# Mutational analysis of a minibinder designed against phage regulatory protein Rha

The target is the phage regulatory protein Rha (Phage_pRha) from Lachnospiraceae.

Target sequence: MHDLRSTTITTLEVAEMMEVEHWEILRKLDGRIKKDGSHAKGYIEVLNDNHLVAADYFIKSSYTDAKGEKRPCYKITKLGCDFLANKFNGEKGVLFTAKYVKRFYELEHMTEAIEKNYDTKSTSLGEVASYTKEMDKRMDKQGSEPYKVCEAFKMVSEQFGIRLPDDFVKVPEYKQTSLFDGISQRNGGCNEI

Starting minibinder sequence: MTELERKIKEVKAFIEALEQFRRTIERKYGEPGVPKKLTLLIDAHKELLARLEARLAEERAAQ

Predicted starting complex, target first:
């Protein structure tokens, strides 16, 4: 089922989380031809050979690289992430697991909080959307930095009961190294996933 | 229009506003300047929209 609650992460993101090269992740999924010419099955081939639906875990996709060329990747479902977490070992496996679990946890909780606001509103989201568009236009005209735009959006969201992730606002590192400027950022400029 | 249909329309409008925010930031500061948490917020609203549309389709199929 494709479905509407099926947020995915890409193999590019998996590689970033594990601090490995993207081709290393693709090799695990697709398999490889060894130097002696024999074939090492990847996860997708193993699943398909055993009458499981590999697409429930790993959905073929593509991305555009920095040179503008189309390159293969996969979109990894939550089932796929759970699968990979059981296959990845060591410290890099721990890092992957911690990051993807937190991402899906945050997504689910944010979605639930947002849905609650639609049910118990004091102001419609249509009105919030209109206000937000006007605020964005004015901040753009005065050249506001991206984190200032996110600060403003956070303030508006909180007024309407929309809870945002604690680290939604990312203050650039050069702005937070001064005692006079480091007031709203907890983890410096490091905001992974 | 039913309450569910109205809610869907409102969610779509808010997603458009969020996408406009993202495009403004990306245009002015590039992709690295787009906060990852803004992308997460957009994804959460799209997930909500998908759930609402599935619910609407189920209601119509039951009639």
């Amino acid at each position: 089922m494709h479905d509407l609650r099926s947020t995915t992460i890409t193999t590019l993101e998996v590689a970033e989380m594990m601090e490995v090269e993207h081709w290393e992740i693709l090799r695990k999924l697709d398999g490889r031809i060894k130097k002696d010419g024999s074939h090492a099955k990847g996860y997708i081939e193993v699943l398909n050979d055993n009458h499981l639906v590999a697409a429930d875990y790993f959905i073929k996709s593509s991305y555009t690289d920095a040179k503008g060329e189309k390159r293969p990747c996969y979109k990894i479902t939550k089932l796929g992430c759970d699968f990979l977490a059981n296959k990845f070992n060591g410290e890099k496996g721990v890092l992957f697991t911690a990051k993807y679990v937190k991402r899906f946890y945050e997504l689910e909780h944010m979605t639930e909080a947002i849905e609650k606001n639609y049910d118990t509103k004091s102001t419609s989201l249509g009105e919030v959307a209109s206000y937000t568009k006007e605020m964005d236009k004015r901040m753009d005209k005065q050249g506001s930095e991206p984190y200032k735009v996110c600060e403003a959006f956070k303030m508006v969201s909180e007024q309407f009961g929309i809870r945002l992730p604690d680290d939604f606002v990312k203050v650039p590192e050069y702005k937070q190294t001064s005692l006079f400027d480091g007031i709203s950022q907890r983890n410096g400029g490091c905001n992974e996933i | 229009m039913t309450e569910l249909e109205r809610k869907i329309k409102e969610v779509k409008a808010f997603i458009e506003a969020l996408e406009q925010f993202r495009r403004t930031i990306e245009r002015k500061y590039g992709e690295p300047g787009v906060p990852k948490k803004l992308t997460l917020l957009i994804d959460a609203h799209k997930e909500l929209l998908a759930r609402l549309e599935a619910r609407l389709a189920e209601e119509r199929a039951a009639q």

All structures and effects on binding described here are computed predictions, and none has been measured.

## 1. R51H

R51H has a predicted consequence for complex formation with the target: a loss relative to the starting design, which serves as the initial template. Position 51 lies in binder helix 2. Neither sequence can be placed reliably on the target, so contacts cannot explain why histidine fares worse than the longer, positively charged arginine. The mutation is dropped.

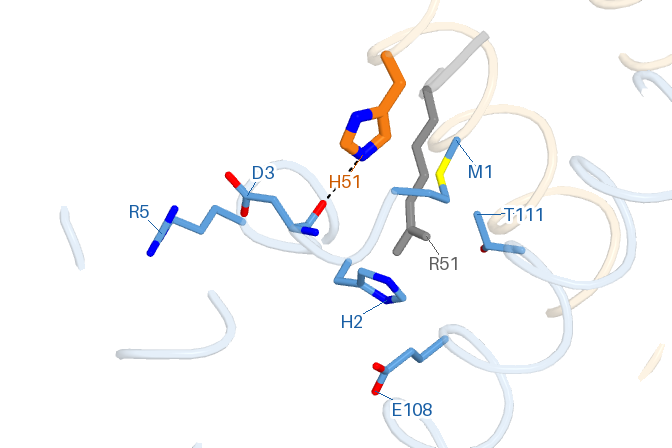
R51H, with the old side chain in gray, the new one in orange, and target residues including Arg5, Glu108 and Thr111 in blue. Throughout, dashed lines are the polar contacts of just the one model drawn; only those that persist from model to model count as bonds in the text.

## 2. A17M + A44E + R51V

It seems that A17M + A44E + R51V, when placed in the template, is unfavorable to predicted binding. The variant enlarges a side chain in binder helix 1, and adds an acid and removes a base in helix 2. Its binding mode remains uncertain, and no single mutation can be blamed. None is kept.

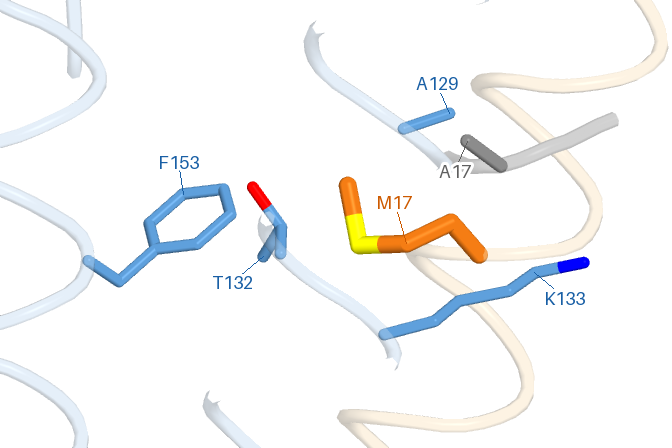
A17M beside target Ala129, Thr132, Lys133 and Phe153.

## 3. L41M

If L41M is made, binding to the target is expected to be comparable. This exchange in binder helix 2 preserves hydrophobicity and approximate size, which may explain the tolerance, although neither model is dependable enough to assign contacts. The template retains Leu41.

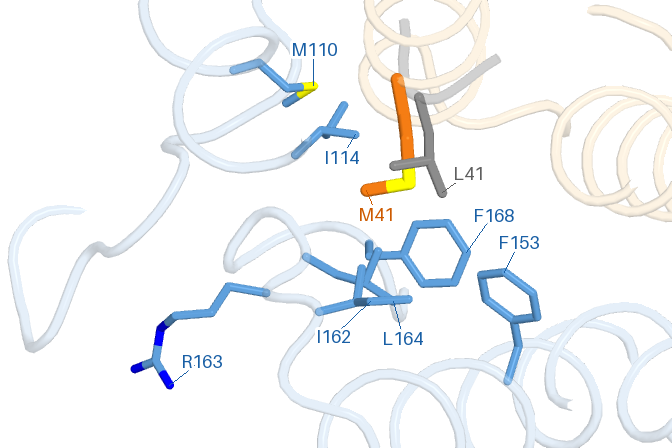
L41M with nearby target residues, including Met110, Phe153, Leu164 and Phe168.

## 4. L40E

As a result of L40E, predicted affinity decreases. A carboxylate replaces a nonpolar side chain in binder helix 2 and would be costly to bury, but with the docking unresolved for both sequences, this explanation is conjectural. The template keeps Leu40.

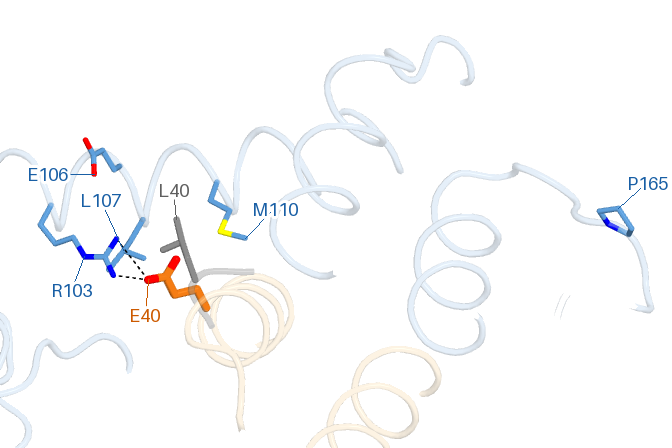
L40E among target Arg103, Glu106, Leu107, Met110 and Pro165.

## 5. K28R

With K28R, the modelled association of the binder with the target seems to hold. Arg28, in binder helix 1, forms a salt bridge with target Asp140, whereas the template offers no trustworthy arrangement for comparison. Lysine carries the same charge, so arginine may add little. The mutation is not carried forward.

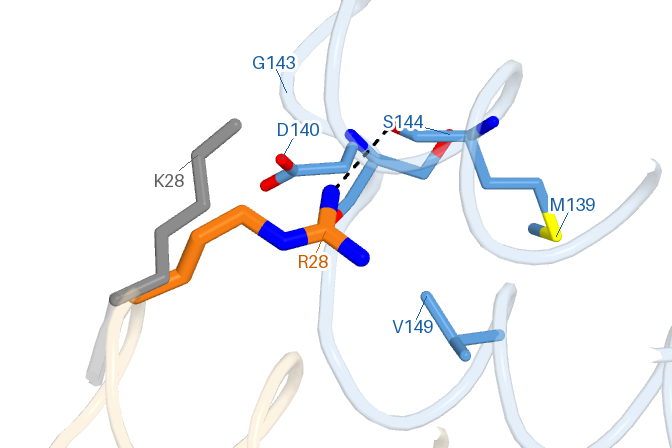
K28R near target Met139, Asp140, Gly143 and Ser144.

## 6. F14M

For F14M, the computed consequence for complex formation is a gain. With Phe14 in helix 1, the binder has no well-defined position on the target. Met14 settles against target Leu125, Val128 and Ala129, and its flexible, unbranched chain plausibly fits this aliphatic helical surface better than a rigid ring does. The variant becomes the template.

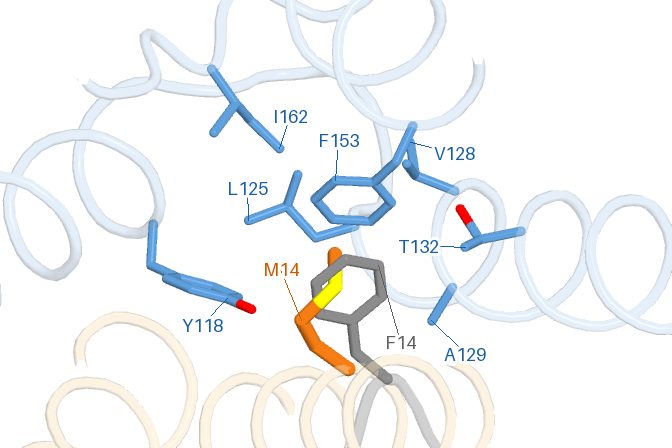
F14M with target residues including Leu125, Val128, Ala129 and Phe153.

## 7. F21M

Placed in the template, F21M appears favorable to predicted binding. In binder helix 1, Phe21 lies against target Asp136, Val149, Cys150 and Phe153. Met21 exchanges the contact with target Cys150 for one with Thr132 and keeps the rest.

Elsewhere, binder Met14 reaches target Phe153, binder Pro35 meets target Pro146, and binder Lys37 trades packing against target Pro165 for a salt bridge with Asp167. Binder Leu38 leaves target Phe168. The more pliable side chain may let the surrounding surfaces fit together better. F21M joins the template.

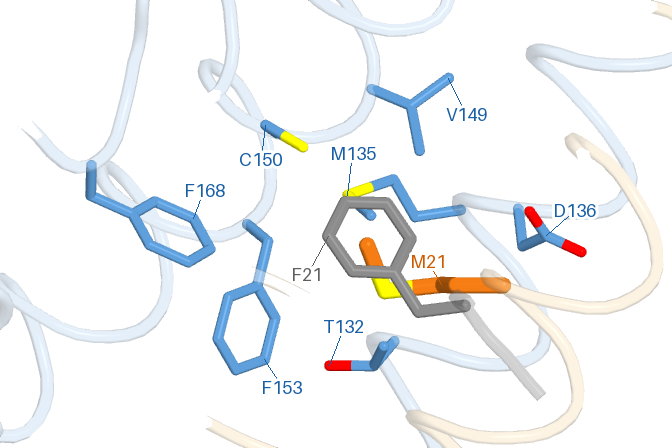
F21M surrounded by target Thr132, Asp136, Val149, Cys150 and Phe153.

## 8. A13I

If A13I is introduced, binding is predicted to be far poorer. Ala13, in binder helix 1, only grazes target Ala129 and Lys133, and Ile13 makes similarly marginal contact with target Gly126 and Ala129.

Meanwhile, binder Met14 separates from target Phe153, binder Ala17 leaves target Thr132, and binder Gln20 loses its hydrogen bond to the backbone of target Lys133. The bulky, β-branched residue probably keeps the helix from seating closely. The template retains Ala13.

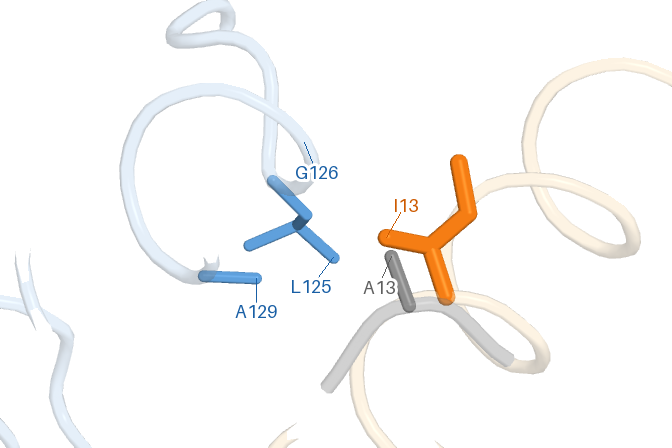
A13I next to target Leu125, Gly126 and Ala129.

## 9. Y29M + K37S + E47I

Following Y29M + K37S + E47I, computed affinity holds. In binder helix 1, Met29 rests on target Pro146 as the tyrosine does. In helix 2, Ser37 replaces the salt bridge to target Asp167 with a hydrogen bond, stays against target Phe168, bonds to its backbone and also contacts Pro165. Binder Ile47 gives up the glutamate's hydrogen bonds to target Ser6 and the Thr7 backbone, keeping contact with Thr111 and adding Leu107.

Other contacts shift in both directions, with binder Met21, for example, leaving target Thr132 and reaching Phe168. The mutations may each be neutral or may offset one another. None is adopted.

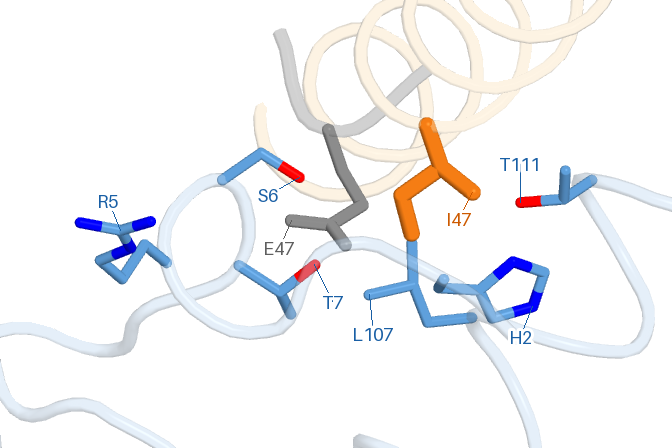
E47I with target residues including Ser6, Thr7, Leu107 and Thr111.

## 10. E47L

With E47L, the predicted association seems to improve. Glu47, in binder helix 2, hydrogen-bonds to target Ser6 and the Thr7 backbone and touches Thr111. Leu47 instead makes nonpolar contacts with target Leu4, Leu107 and Thr111. Farther away, binder Glu26 meets target Thr64, while binder Glu31 lies against target Tyr63 and forms a backbone-to-backbone hydrogen bond with Thr64.

Hydrophobic packing may be worth more here than the glutamate's polar bonds. Isoleucine reaches much the same patch in variant 9 without a net benefit, which could reflect either its shape or the accompanying mutations. E47L is carried forward.

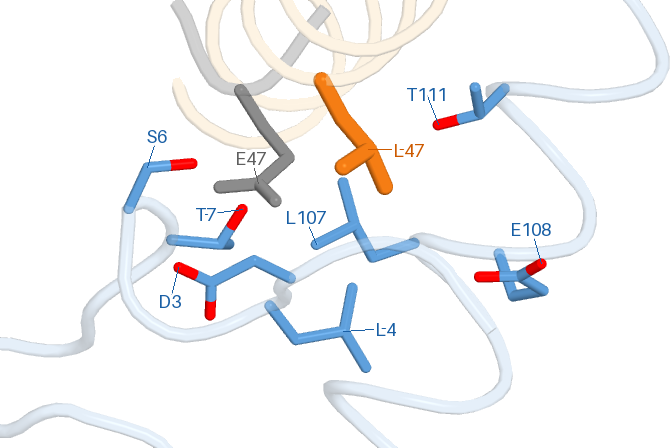
E47L alongside target Leu4, Ser6, Thr7, Leu107 and Thr111.

## 11. K36E + L41A + D43L

K36E + L41A + D43L has a modelled consequence for complex formation: a large loss. All three positions lie in binder helix 2. Binder Lys36 forms a salt bridge with target Glu16, whereas Glu36 sits near the like charge of target Glu106. Binder Leu41 nestles among target Met110, Phe153, Leu164 and Phe168, whereas Ala41 only just reaches Met110. Binder Leu43 contacts target Leu107 but forfeits the aspartate's salt bridge to target Arg103.

The contacts of binder Glu26 and Glu31 with target Tyr63 and Thr64 also disappear. Charge repulsion, broken ion pairs and lost hydrophobic packing could all contribute, in shares that cannot be separated. The template is unchanged.

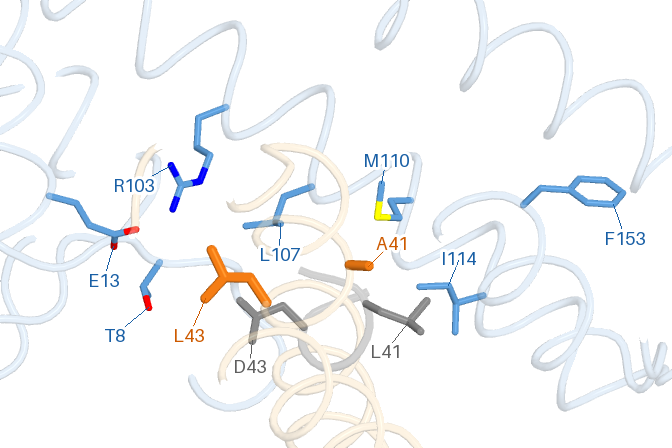
L41A + D43L with target residues including Arg103, Leu107, Met110 and Phe153.

## 12. E31Y + P32G + T39I

It seems that E31Y + P32G + T39I, added to the template, favors predicted binding. In the binder loop, Tyr31 preserves the glutamate's packing against target Leu12 and Tyr63 and its backbone pairing with Thr64, and adds a hydrogen bond to target Glu13. Binder Pro32 brushes target Thr64, while Gly32 has no persistent partner. In helix 2, threonine and isoleucine at position 39 both merely skim target Arg103.

Binder Arg6 gains a hydrogen bond to the backbone of target Tyr118, although binder Lys37 loses its salt bridge to target Asp167 and binder Leu41 withdraws from target Phe153 and Leu164. Tyrosine offers a hydrogen-bond donor in place of a negative charge near an acidic partner, and glycine may relax the loop, but no mutation is tested alone. All three enter the template.

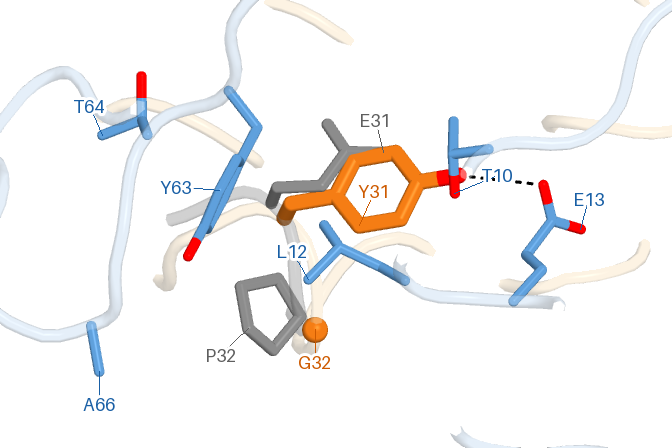
E31Y + P32G near target Leu12, Glu13, Tyr63 and Thr64.

## 13. L18F

If L18F is made, binding is expected to be poorer. At this position in binder helix 1, both leucine and phenylalanine press against target Phe153, so the ring gains no new partner. Binder Leu38 picks up target Phe168, but binder Pro35 leaves target Pro146, and the bond from binder Arg6 to target Tyr118 is lost. The extra bulk may disturb the neighboring packing. The template keeps Leu18.

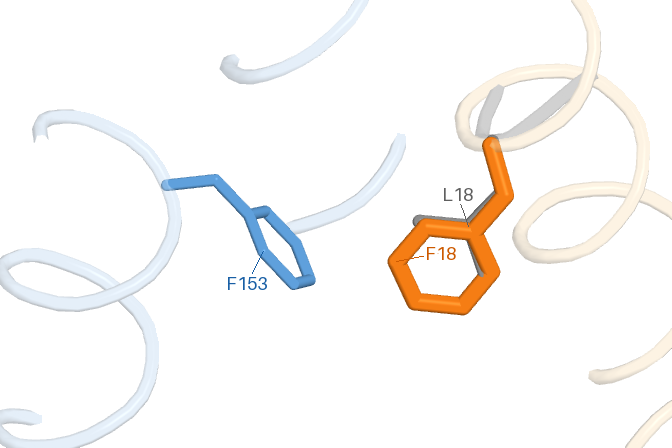
L18F beside target Phe153.

## 14. K9A

With K9A in place, predicted affinity holds. Neither lysine nor alanine at this site in binder helix 1 makes lasting contact with the target, which probably accounts for the indifference. Binder Arg6, Lys7 and Glu10 lose contacts with target Tyr118, while binder Lys37 regains its salt bridge to target Asp167 and binder Leu41 returns to target Leu164. The mutation is not retained.

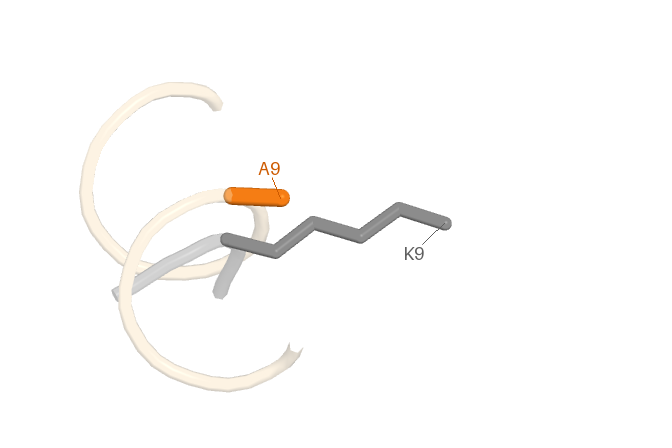
K9A, with no target residue close enough to be drawn.

## 15. A50Q

With A50Q, the computed association seems unchanged. Ala50, in binder helix 2, makes only glancing contact with target Ser6, whereas Gln50 is long enough to hydrogen-bond to it. Binder Lys37 again pairs with target Asp167, and binder Arg6 releases the backbone of target Tyr118. The new hydrogen bond may do little more than replace bonds to water. The template retains Ala50.

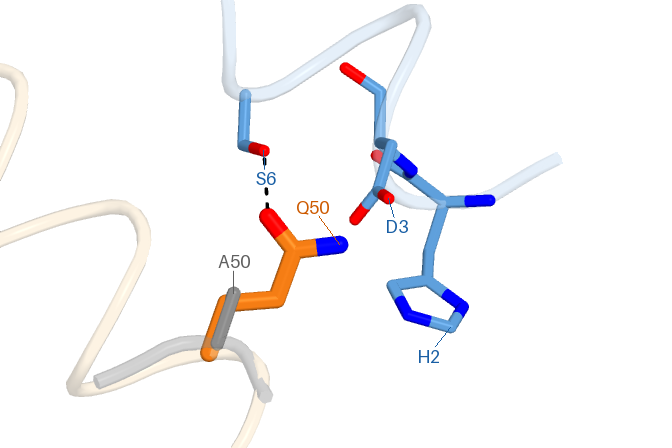
A50Q with target His2, Asp3 and Ser6.

## Final design and target preferences

The best design is variant 12, which carries F14M + F21M + E31Y + P32G + T39I + E47L. It is predicted to bind far better than the starting design, and its interface is modelled with confidence.

Final sequence: MTELERKIKEVKAMIEALEQMRRTIERKYGYGGVPKKLILLIDAHKLLLARLEARLAEERAAQ

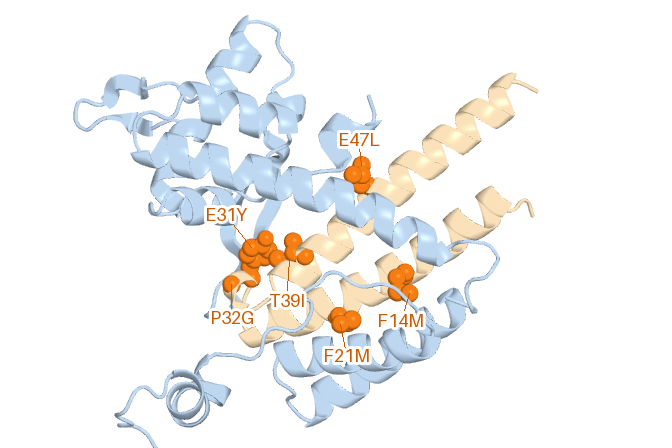
The final complex, with the target in pale blue, the binder in pale orange and the side chains that differ from the start as orange spheres.

The predictions favor a hydrophobic face spread over both binder helices. On helix 1, flexible methionines are preferred to phenylalanines at positions 14 and 21, facing target Val128, Ala129, Val149 and Phe153, together with a small residue at 13 and leucine at 18. On helix 2, leucine is preferred to glutamate at 47, against target Leu107 and Thr111, while binder Leu40 and Leu41 cover target Met110. In the loop, Tyr31 engages target Leu12, Glu13, Tyr63 and Thr64, although its benefit is seen only together with binder Gly32 and Ile39.

Complementary charges surround this face in the model. Binder Lys28 pairs with target Asp140, and arginine serves about equally well. Binder Lys36, Asp43 and Arg51 pair with target Glu16, Arg103 and Glu108, respectively.

The predictions disfavor isoleucine at binder position 13, phenylalanine at 14, 18 or 21, glutamate at 40, histidine at 51, and the combined disruption of positions 36, 41 and 43. Peripheral changes at 9 and 50 make little difference. Overall, they favor nonpolar side chains sized to fit the target's helices, with the flanking charges kept complementary.